Q: The target is acylphosphatase from Enterococcus dongliensis: MKMHFNITGRVQGVGFRYTTYQLAVEIGVTGTVKNEADGSVTIEAVGTSEQIEQFLTRLKNPQNPFAKVKHIEQYEDPTIKDFDKFSVVY

The starting design is this minibinder: GFDEVARKAYEIMKRYGSPEFKLEDVDRFFREVYRLFLENGFYELARSMRRIYEEAIEKYRKGELKDAQDIGDFMAVELYMALRAYRRRQ

A model of the two together, with the target as the first chain:
């Protein structure tokens, strides 16, 4: 399953990319997370349906006291490449 | 033991994920984690933390990391992986 997520809220400048990285590694999701110029965060995530569901559930309520997720736009995107790891894009 | 030191390192990483994290805090973040490892006899992890810090500064100088936010997330990600690698070798 290959998913695109765009996340809005207090998600830049608060360690959210690291929080996302940690979650992905723990669950076994591969892909990327990057900050966008508009203040949102984009994630490309590859994993099983179960892994993606768990990942999405935990993203909604991050264990990061500085981050606040307000909205997640999501869709399946088959053009996302396969990844061998999860990476933060700087 | 290692588990307690790793928990303390994770707490430090969470604390420096705040929106108040600035360039002047980079050295303080490094020193706090470095001393934690040294004081508890984890010399390999202390060396790893120094290498991570030096790499973050070099990447910042080259423009690969653009601000304190990038540096903080880079150092946290690299430290997280160093802790996981150390645990696997135990």
């Amino acid at each position: 399953m290959k998913m695109h997520f765009n996340i809005t809220g207090r998600v830049q400048g608060v360690g959210f990319r690291y929080t996302t990285y940690q979650l992905a590694v723990e669950i076994g999701v591969t892909g990327t997370v990057k900050n966008e110029a508009d203040g949102s965060v984009t994630i490309e995530a590859v994993g099983t349906s179960e892994q993606i569901e768990q990942f999405l559930t935990r993203l909604k309520n991050p264990q990061n006291p500085f981050a606040k997720v307000k909205h997640i736009e999501q869709y399946e995107d088959p053009t996302i490449k396969d990844f061998d790891k999860f990476s933060v894009v700087y | 033991g290692f588990d307690e030191v790793a928990r303390k390192a994770y707490e430090i990483m969470k604390r420096y994920g705040s929106p108040e994290f600035k360039l002047e805090d980079v050295d303080r973040f490094f020193r706090e984690v470095y001393r934690l490892f040294l004081e508890n006899g984890f010399y390999e992890l202390a060396r790893s933390m120094r290498r991570i810090y030096e790499e973050a500064i070099e990447k910042y100088r080259k423009g690969e990391l653009k601000d304190a936010q990038d540096i903080g997330d880079f150092m946290a990600v690299e430290l997280y992986m160093a802790l996981r690698a150390y645990r696997r070798r135990q």

A: Every structure and every effect on binding discussed here is a computed prediction, not a measurement.

Q: The first round pairs L65D with K66R in a binder loop. L65 rests against the target's Y90, and K66 hydrogen-bonds to that residue's backbone. Do these mutations raise, lower or preserve binding?

A: They lower predicted binding sharply, and the model finds no reliable placement for the binder. Putting a charge where leucine covered an aromatic ring may be costly, but the two mutations cannot be judged separately. The starting design remains the baseline.

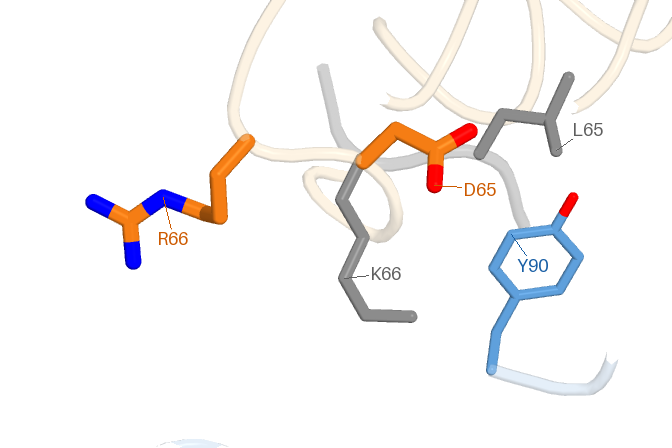
L65D and K66R beside target Y90, with old side chains in gray, new ones in orange and target residues in blue. Dashes in these pictures mark polar contacts in a single prediction; the text goes by what most predictions agree on, which may be fewer bonds.

Q: G17, in the binder's first helix, only grazes the target's V14, G15 and F66. Is the design a worse binder after G17M?

A: No, it is predicted to bind better. M17 lies against the target's V14, Y18 and N64, and binder Y16 now reaches G15 and Y18, though P19 loses V14. Methionine probably fills nonpolar space that glycine left empty. G17M joins the baseline.

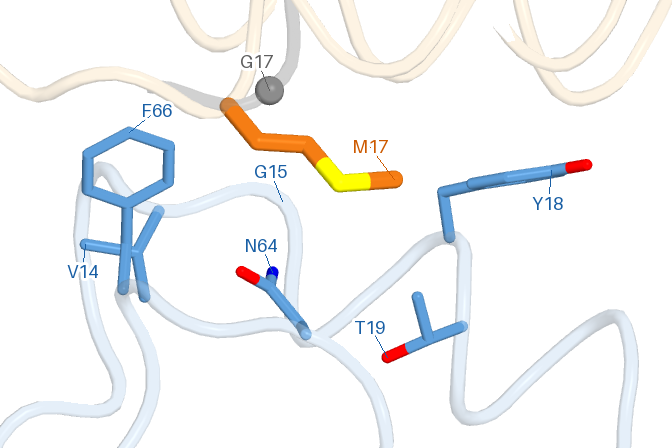
G17M with target V14, G15, Y18, T19, N64 and F66.

Q: M81, in the binder's fourth helix, contacts target Y21. In what direction, if any, would M81W move binding?

A: Downward, by the prediction. Tryptophan hardly reaches Y21, which suggests that its rigid rings cannot settle where flexible methionine does.

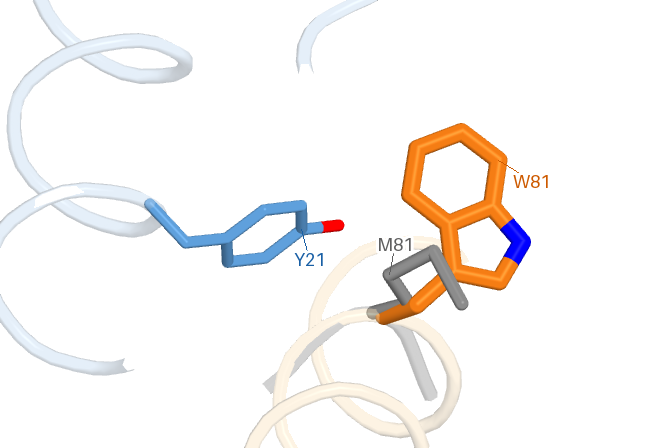
M81W next to target Y21.

Q: Binder M17 touches the target's V14, Y18 and N64, while F74 sits against Y90 and hydrogen-bonds to it through its own backbone. Might a variant with M17N and F74M be expected to bind more poorly?

A: Yes, much poorer binding is expected. N17 only brushes the surrounding target surface, and binder Y16 loses G15 and Y18. M74 keeps the contacts with Y90. That points toward lost packing at position 17, although F74M may contribute too.

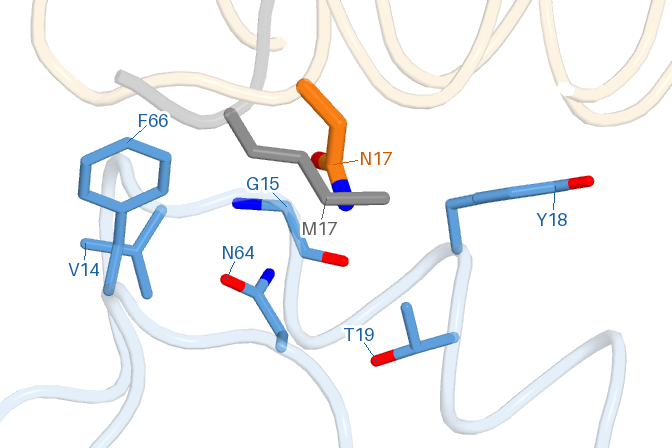
M17N with target V14, G15, Y18, T19, N64 and F66.

Q: In the fourth helix, D70 forms a salt bridge with target R17 and touches Y90, and A76 meets target Y18. Would D70W with A76L disrupt binding?

A: Yes, severely in the model, and the binder sits differently. W70 lies against the target's R17, Y18, Y21 and V88, while L76 just skims G13. The salt bridge is gone, and either larger side chain could be forcing the shift.

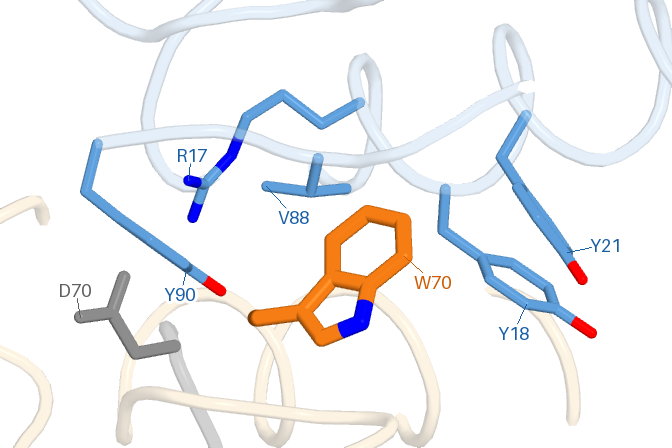
D70W with target R17, Y18, Y21, V88 and Y90.

Q: A76S alone alters that same alanine beside target Y18. Which binds more tightly, this variant or the baseline?

A: Neither; they look equivalent in the prediction. Serine still touches Y18, presumably because it is nearly as small as alanine, though some first-helix contacts shift. The baseline keeps A76.

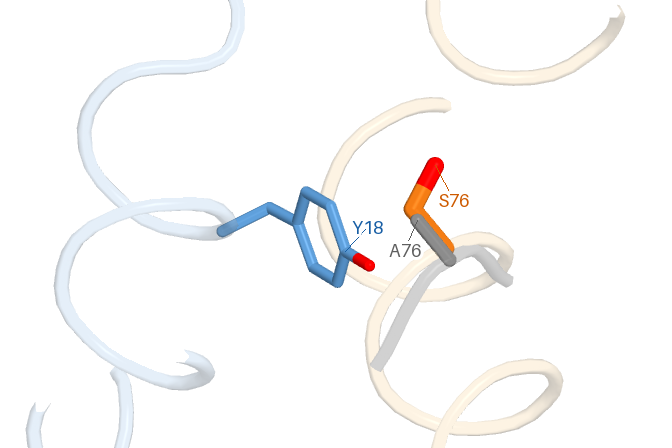
A76S beside target Y18.

Q: Consider Q69L. This fourth-helix glutamine lies against G13 in a target loop. Does the mutation raise, lower or preserve binding?

A: It lowers predicted binding greatly. Leucine still touches G13, and binder P19 regains V14, but Y16 loses G15 and Y18, and M17 loses V14. The loop's exposed backbone may prefer a polar neighbor, since leucine's side chain cannot form hydrogen bonds.

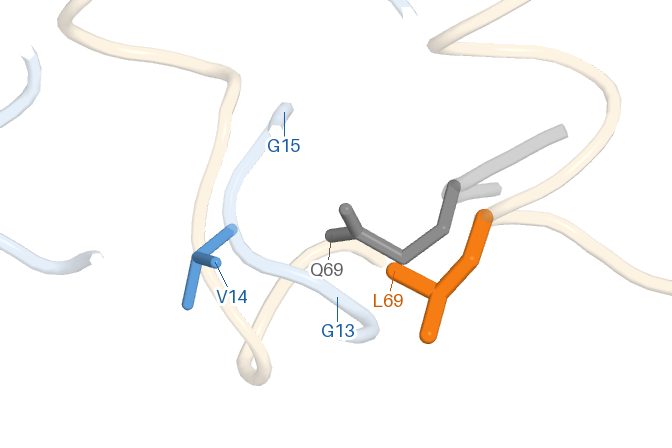
Q69L with target G13, V14 and G15.

Q: Binder D73, one turn further along, lies against target R17 and forms a salt bridge with it. Is the design a worse binder after D73Y?

A: Yes, it is predicted to be far worse, with no dependable binding arrangement. Tyrosine removes the charge that complements R17 and probably crowds the site as well.

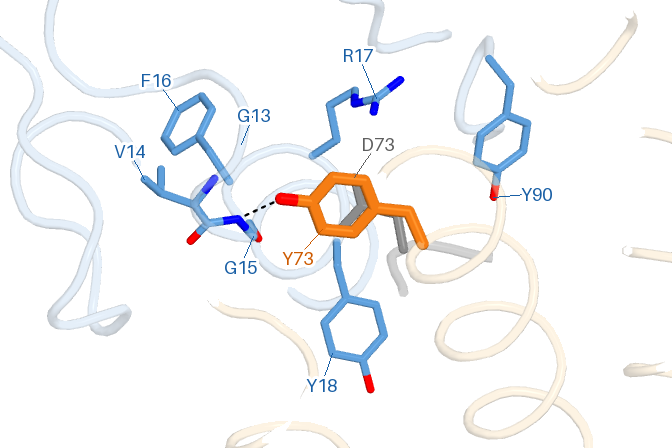
D73Y with target G13 through Y18, and Y90.

Q: R84, late in the binder's fourth helix, touches target V25. Which way, if any, would R84E move binding?

A: Neither way; predicted binding stays about level. E84 has no lasting target contact, and binder M81 slips off Y21, so this edge of the interface seems forgiving. R84 stays.

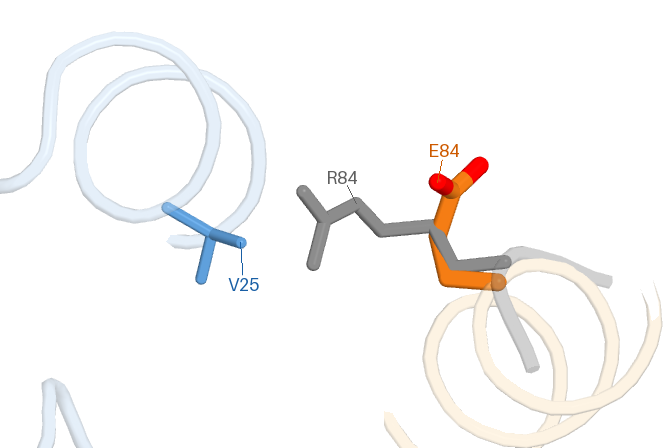
R84E near target V25.

Q: R28, in the binder's second helix, makes no consistent target contact, and Q69 touches target G13. Might R28K with Q69D be expected to bind more poorly?

A: No, it should bind better, the model indicates. D69 touches G13, hydrogen-bonds to its backbone and forms a salt bridge with target R17. Binder D73 trades its own salt bridge for hydrogen bonds to Y90 and the backbone of Y18. K28 stays clear of the target, making Q69D the likelier cause, though it is not tested alone. Both enter the baseline.

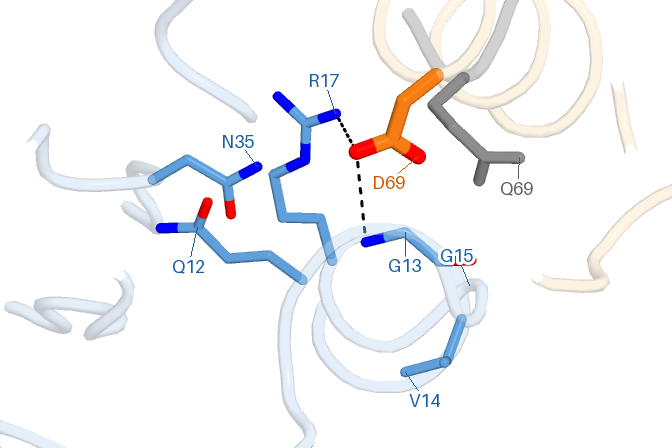
Q69D with target Q12, G13, V14, G15, R17 and N35.

Q: M13, in the binder's first helix, contacts target Y18, and P19, in the following loop, contacts V14 and F66. Would M13F with P19L disrupt binding?

A: Yes, the predicted loss is large. F13 keeps Y18 and binder D69 gains a hydrogen bond to target N35, but L19 no longer holds onto the target. Proline's rigidity may shape this loop, although M13F could share the blame.

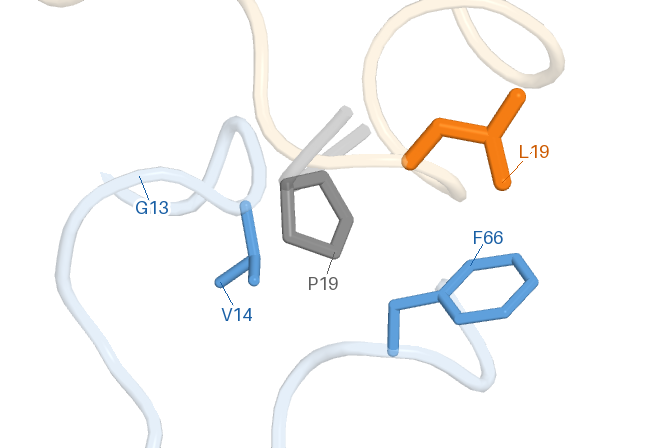
P19L with target G13, V14 and F66.

Q: V77, in the fourth helix, nestles against the target's Y18 and Y21. Compare V77D with the baseline: which binds more tightly?

A: The baseline, by a wide predicted margin. The variant cannot be placed with confidence, probably because burying a charge against these aromatic rings costs it water without supplying a partner.

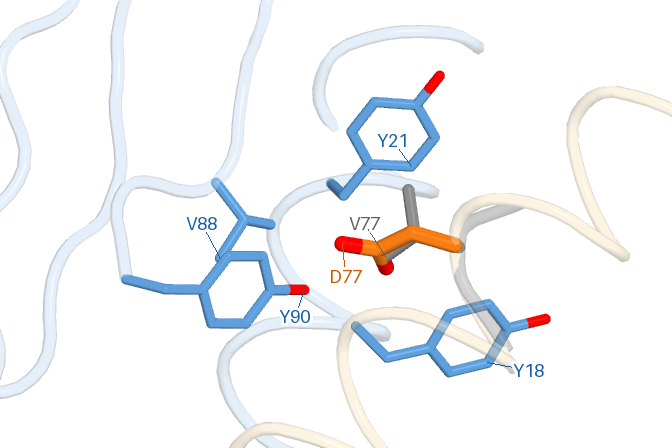
V77D, overlaid on the earlier design's pose, with target Y18, Y21, V88 and Y90.

Q: Consider F74I, at the binder phenylalanine that lies against target Y90 and makes a backbone hydrogen bond to it. Does it raise, lower or preserve binding?

A: It lowers computed binding steeply, leaving no convincing complex. Being hydrophobic is apparently not enough here. Isoleucine is shorter and branches near the backbone, so it may fit poorly against Y90 or within the binder.

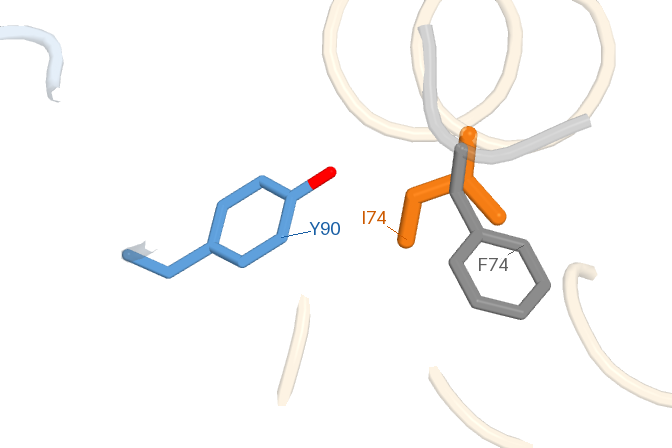
F74I beside target Y90.

Q: Binder D70 pairs with target R17 and touches Y90. Is the design a worse binder after D70E?

A: Yes, far worse in the prediction, despite the unchanged charge. E70 still touches Y90 but loses the salt bridge. Binder D73 pairs with R17 instead, while the hydrogen bonds from D69 to G13 and from D73 to Y18 and Y90 disappear. One extra carbon seems to misplace the acid.

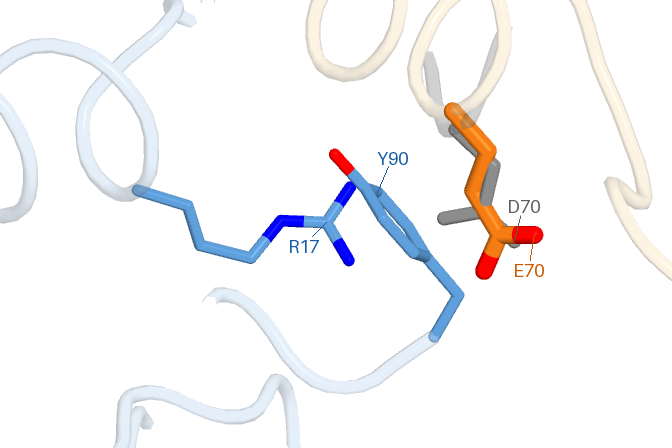
D70E with target R17 and Y90.

Q: In the baseline, D73 touches the target's R17 and Y90 and hydrogen-bonds to Y90 and the Y18 backbone. M81 touches Y21. In what direction, if any, would D73Y with M81V move binding?

A: Far downward, according to the model, which settles on no trustworthy pose. D73Y alone did the same to an earlier baseline, so it may be enough, and little can be inferred about M81V.

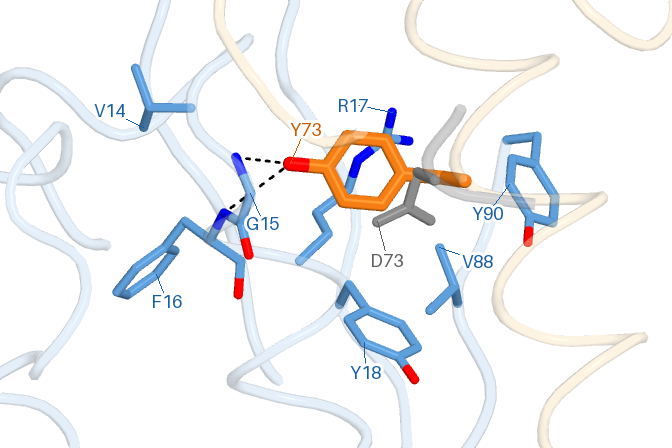
D73Y with target V14 through Y18, V88 and Y90.

Q: Y80, in the binder's fourth helix, spans Y18, Y21, Q22 and V25 on a target helix. Might Y80L be expected to bind more poorly?

A: Yes, poorer binding is expected. Leucine retains Y18, Y21 and Q22 but falls short of V25, so tyrosine's greater reach and broad face probably matter.

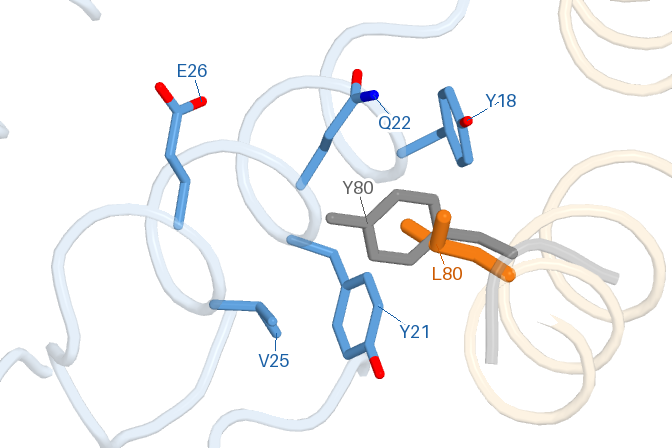
Y80L with target Y18, Y21, Q22, V25 and E26.

Q: G72, also in the fourth helix, has no persistent contact with the target. Would G72R disrupt binding?

A: No, it enhances predicted binding. R72 hydrogen-bonds to the backbone of target G13. Binder M17 regains V14, and D73 returns to a salt bridge with R17, giving up its hydrogen bonds to Y18 and Y90. Arginine's reach likely helps, and replacing glycine may also steady the helix. G72R joins the baseline.

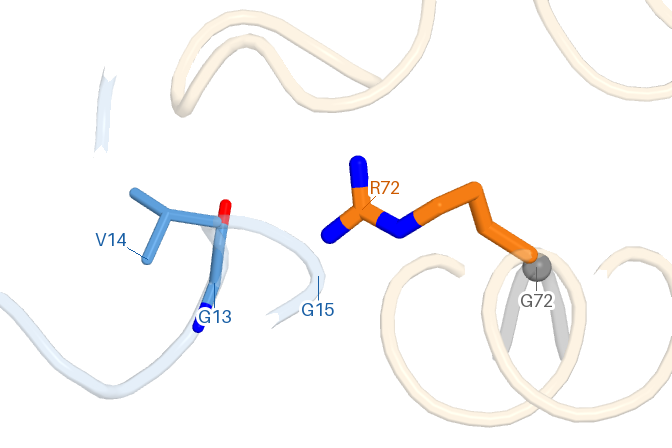
G72R with target G13, V14 and G15.

Q: Binder D69 touches target G13, hydrogen-bonds to its backbone and pairs with R17. Which binds more tightly, the D69H variant or the baseline?

A: Neither; the predictions are comparable. Histidine keeps touching G13 but loses the hydrogen bond and salt bridge. The contacts don't explain why this costs so little, though a polar side chain may suffice with R72 present. D69 stays.

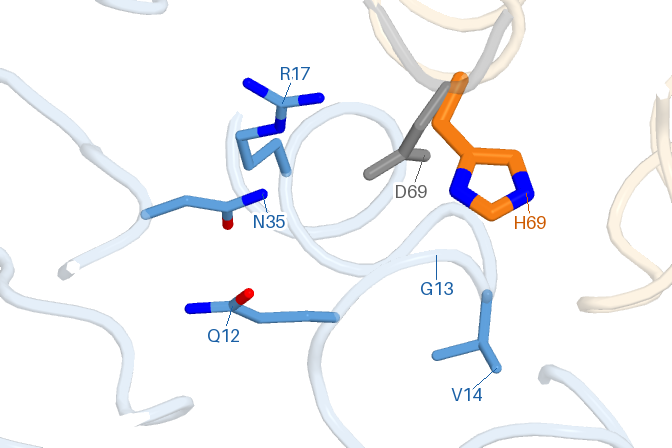
D69H with target Q12, G13, V14, R17 and N35.

Q: Which design is best overall?

A: The one carrying G17M, R28K, Q69D and G72R. It is predicted to bind far better than the starting design, with a confidently modelled interface.

Its sequence is: GFDEVARKAYEIMKRYMSPEFKLEDVDKFFREVYRLFLENGFYELARSMRRIYEEAIEKYRKGELKDADDIRDFMAVELYMALRAYRRRQ

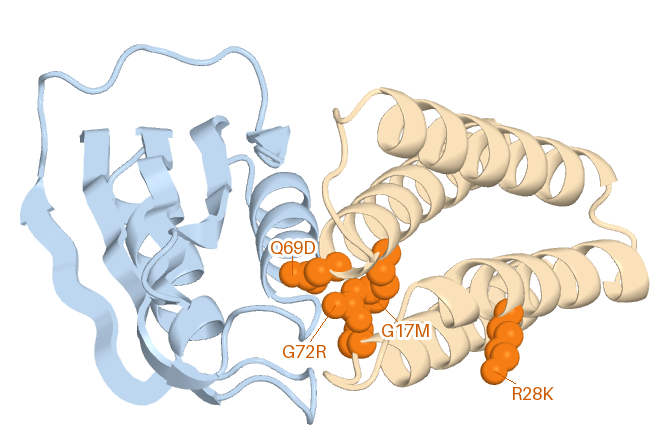
The whole final complex, with the target pale blue, the binder pale orange and side chains that differ from the start as orange spheres.

Q: What does this target want from a binder?

A: The predictions favor nonpolar cover for its aromatic residues and carefully placed polar groups around R17 and G13. On the binder, that means V77 and the broad Y80 against the target's Y18 and Y21, F74 against Y90, and methionine at 17 to fill the space by V14, Y18 and F66. Flexible methionine suits 81 better than tryptophan. The contacts of binder M13, P19, L65 and K66 look worth keeping, though these residues change only in pairs.

Facing target R17, the predictions favor aspartates at binder positions 70 and 73. Near G13 they favor arginine at 72 and a polar residue at 69, where aspartate and histidine fare similarly. Position 76 accepts small alanine or serine, and 84 tolerates a charge reversal.

They argue against a charge at 77, leucine at 69 or 80, tyrosine at 73, and even the seemingly mild swaps D70E and F74I.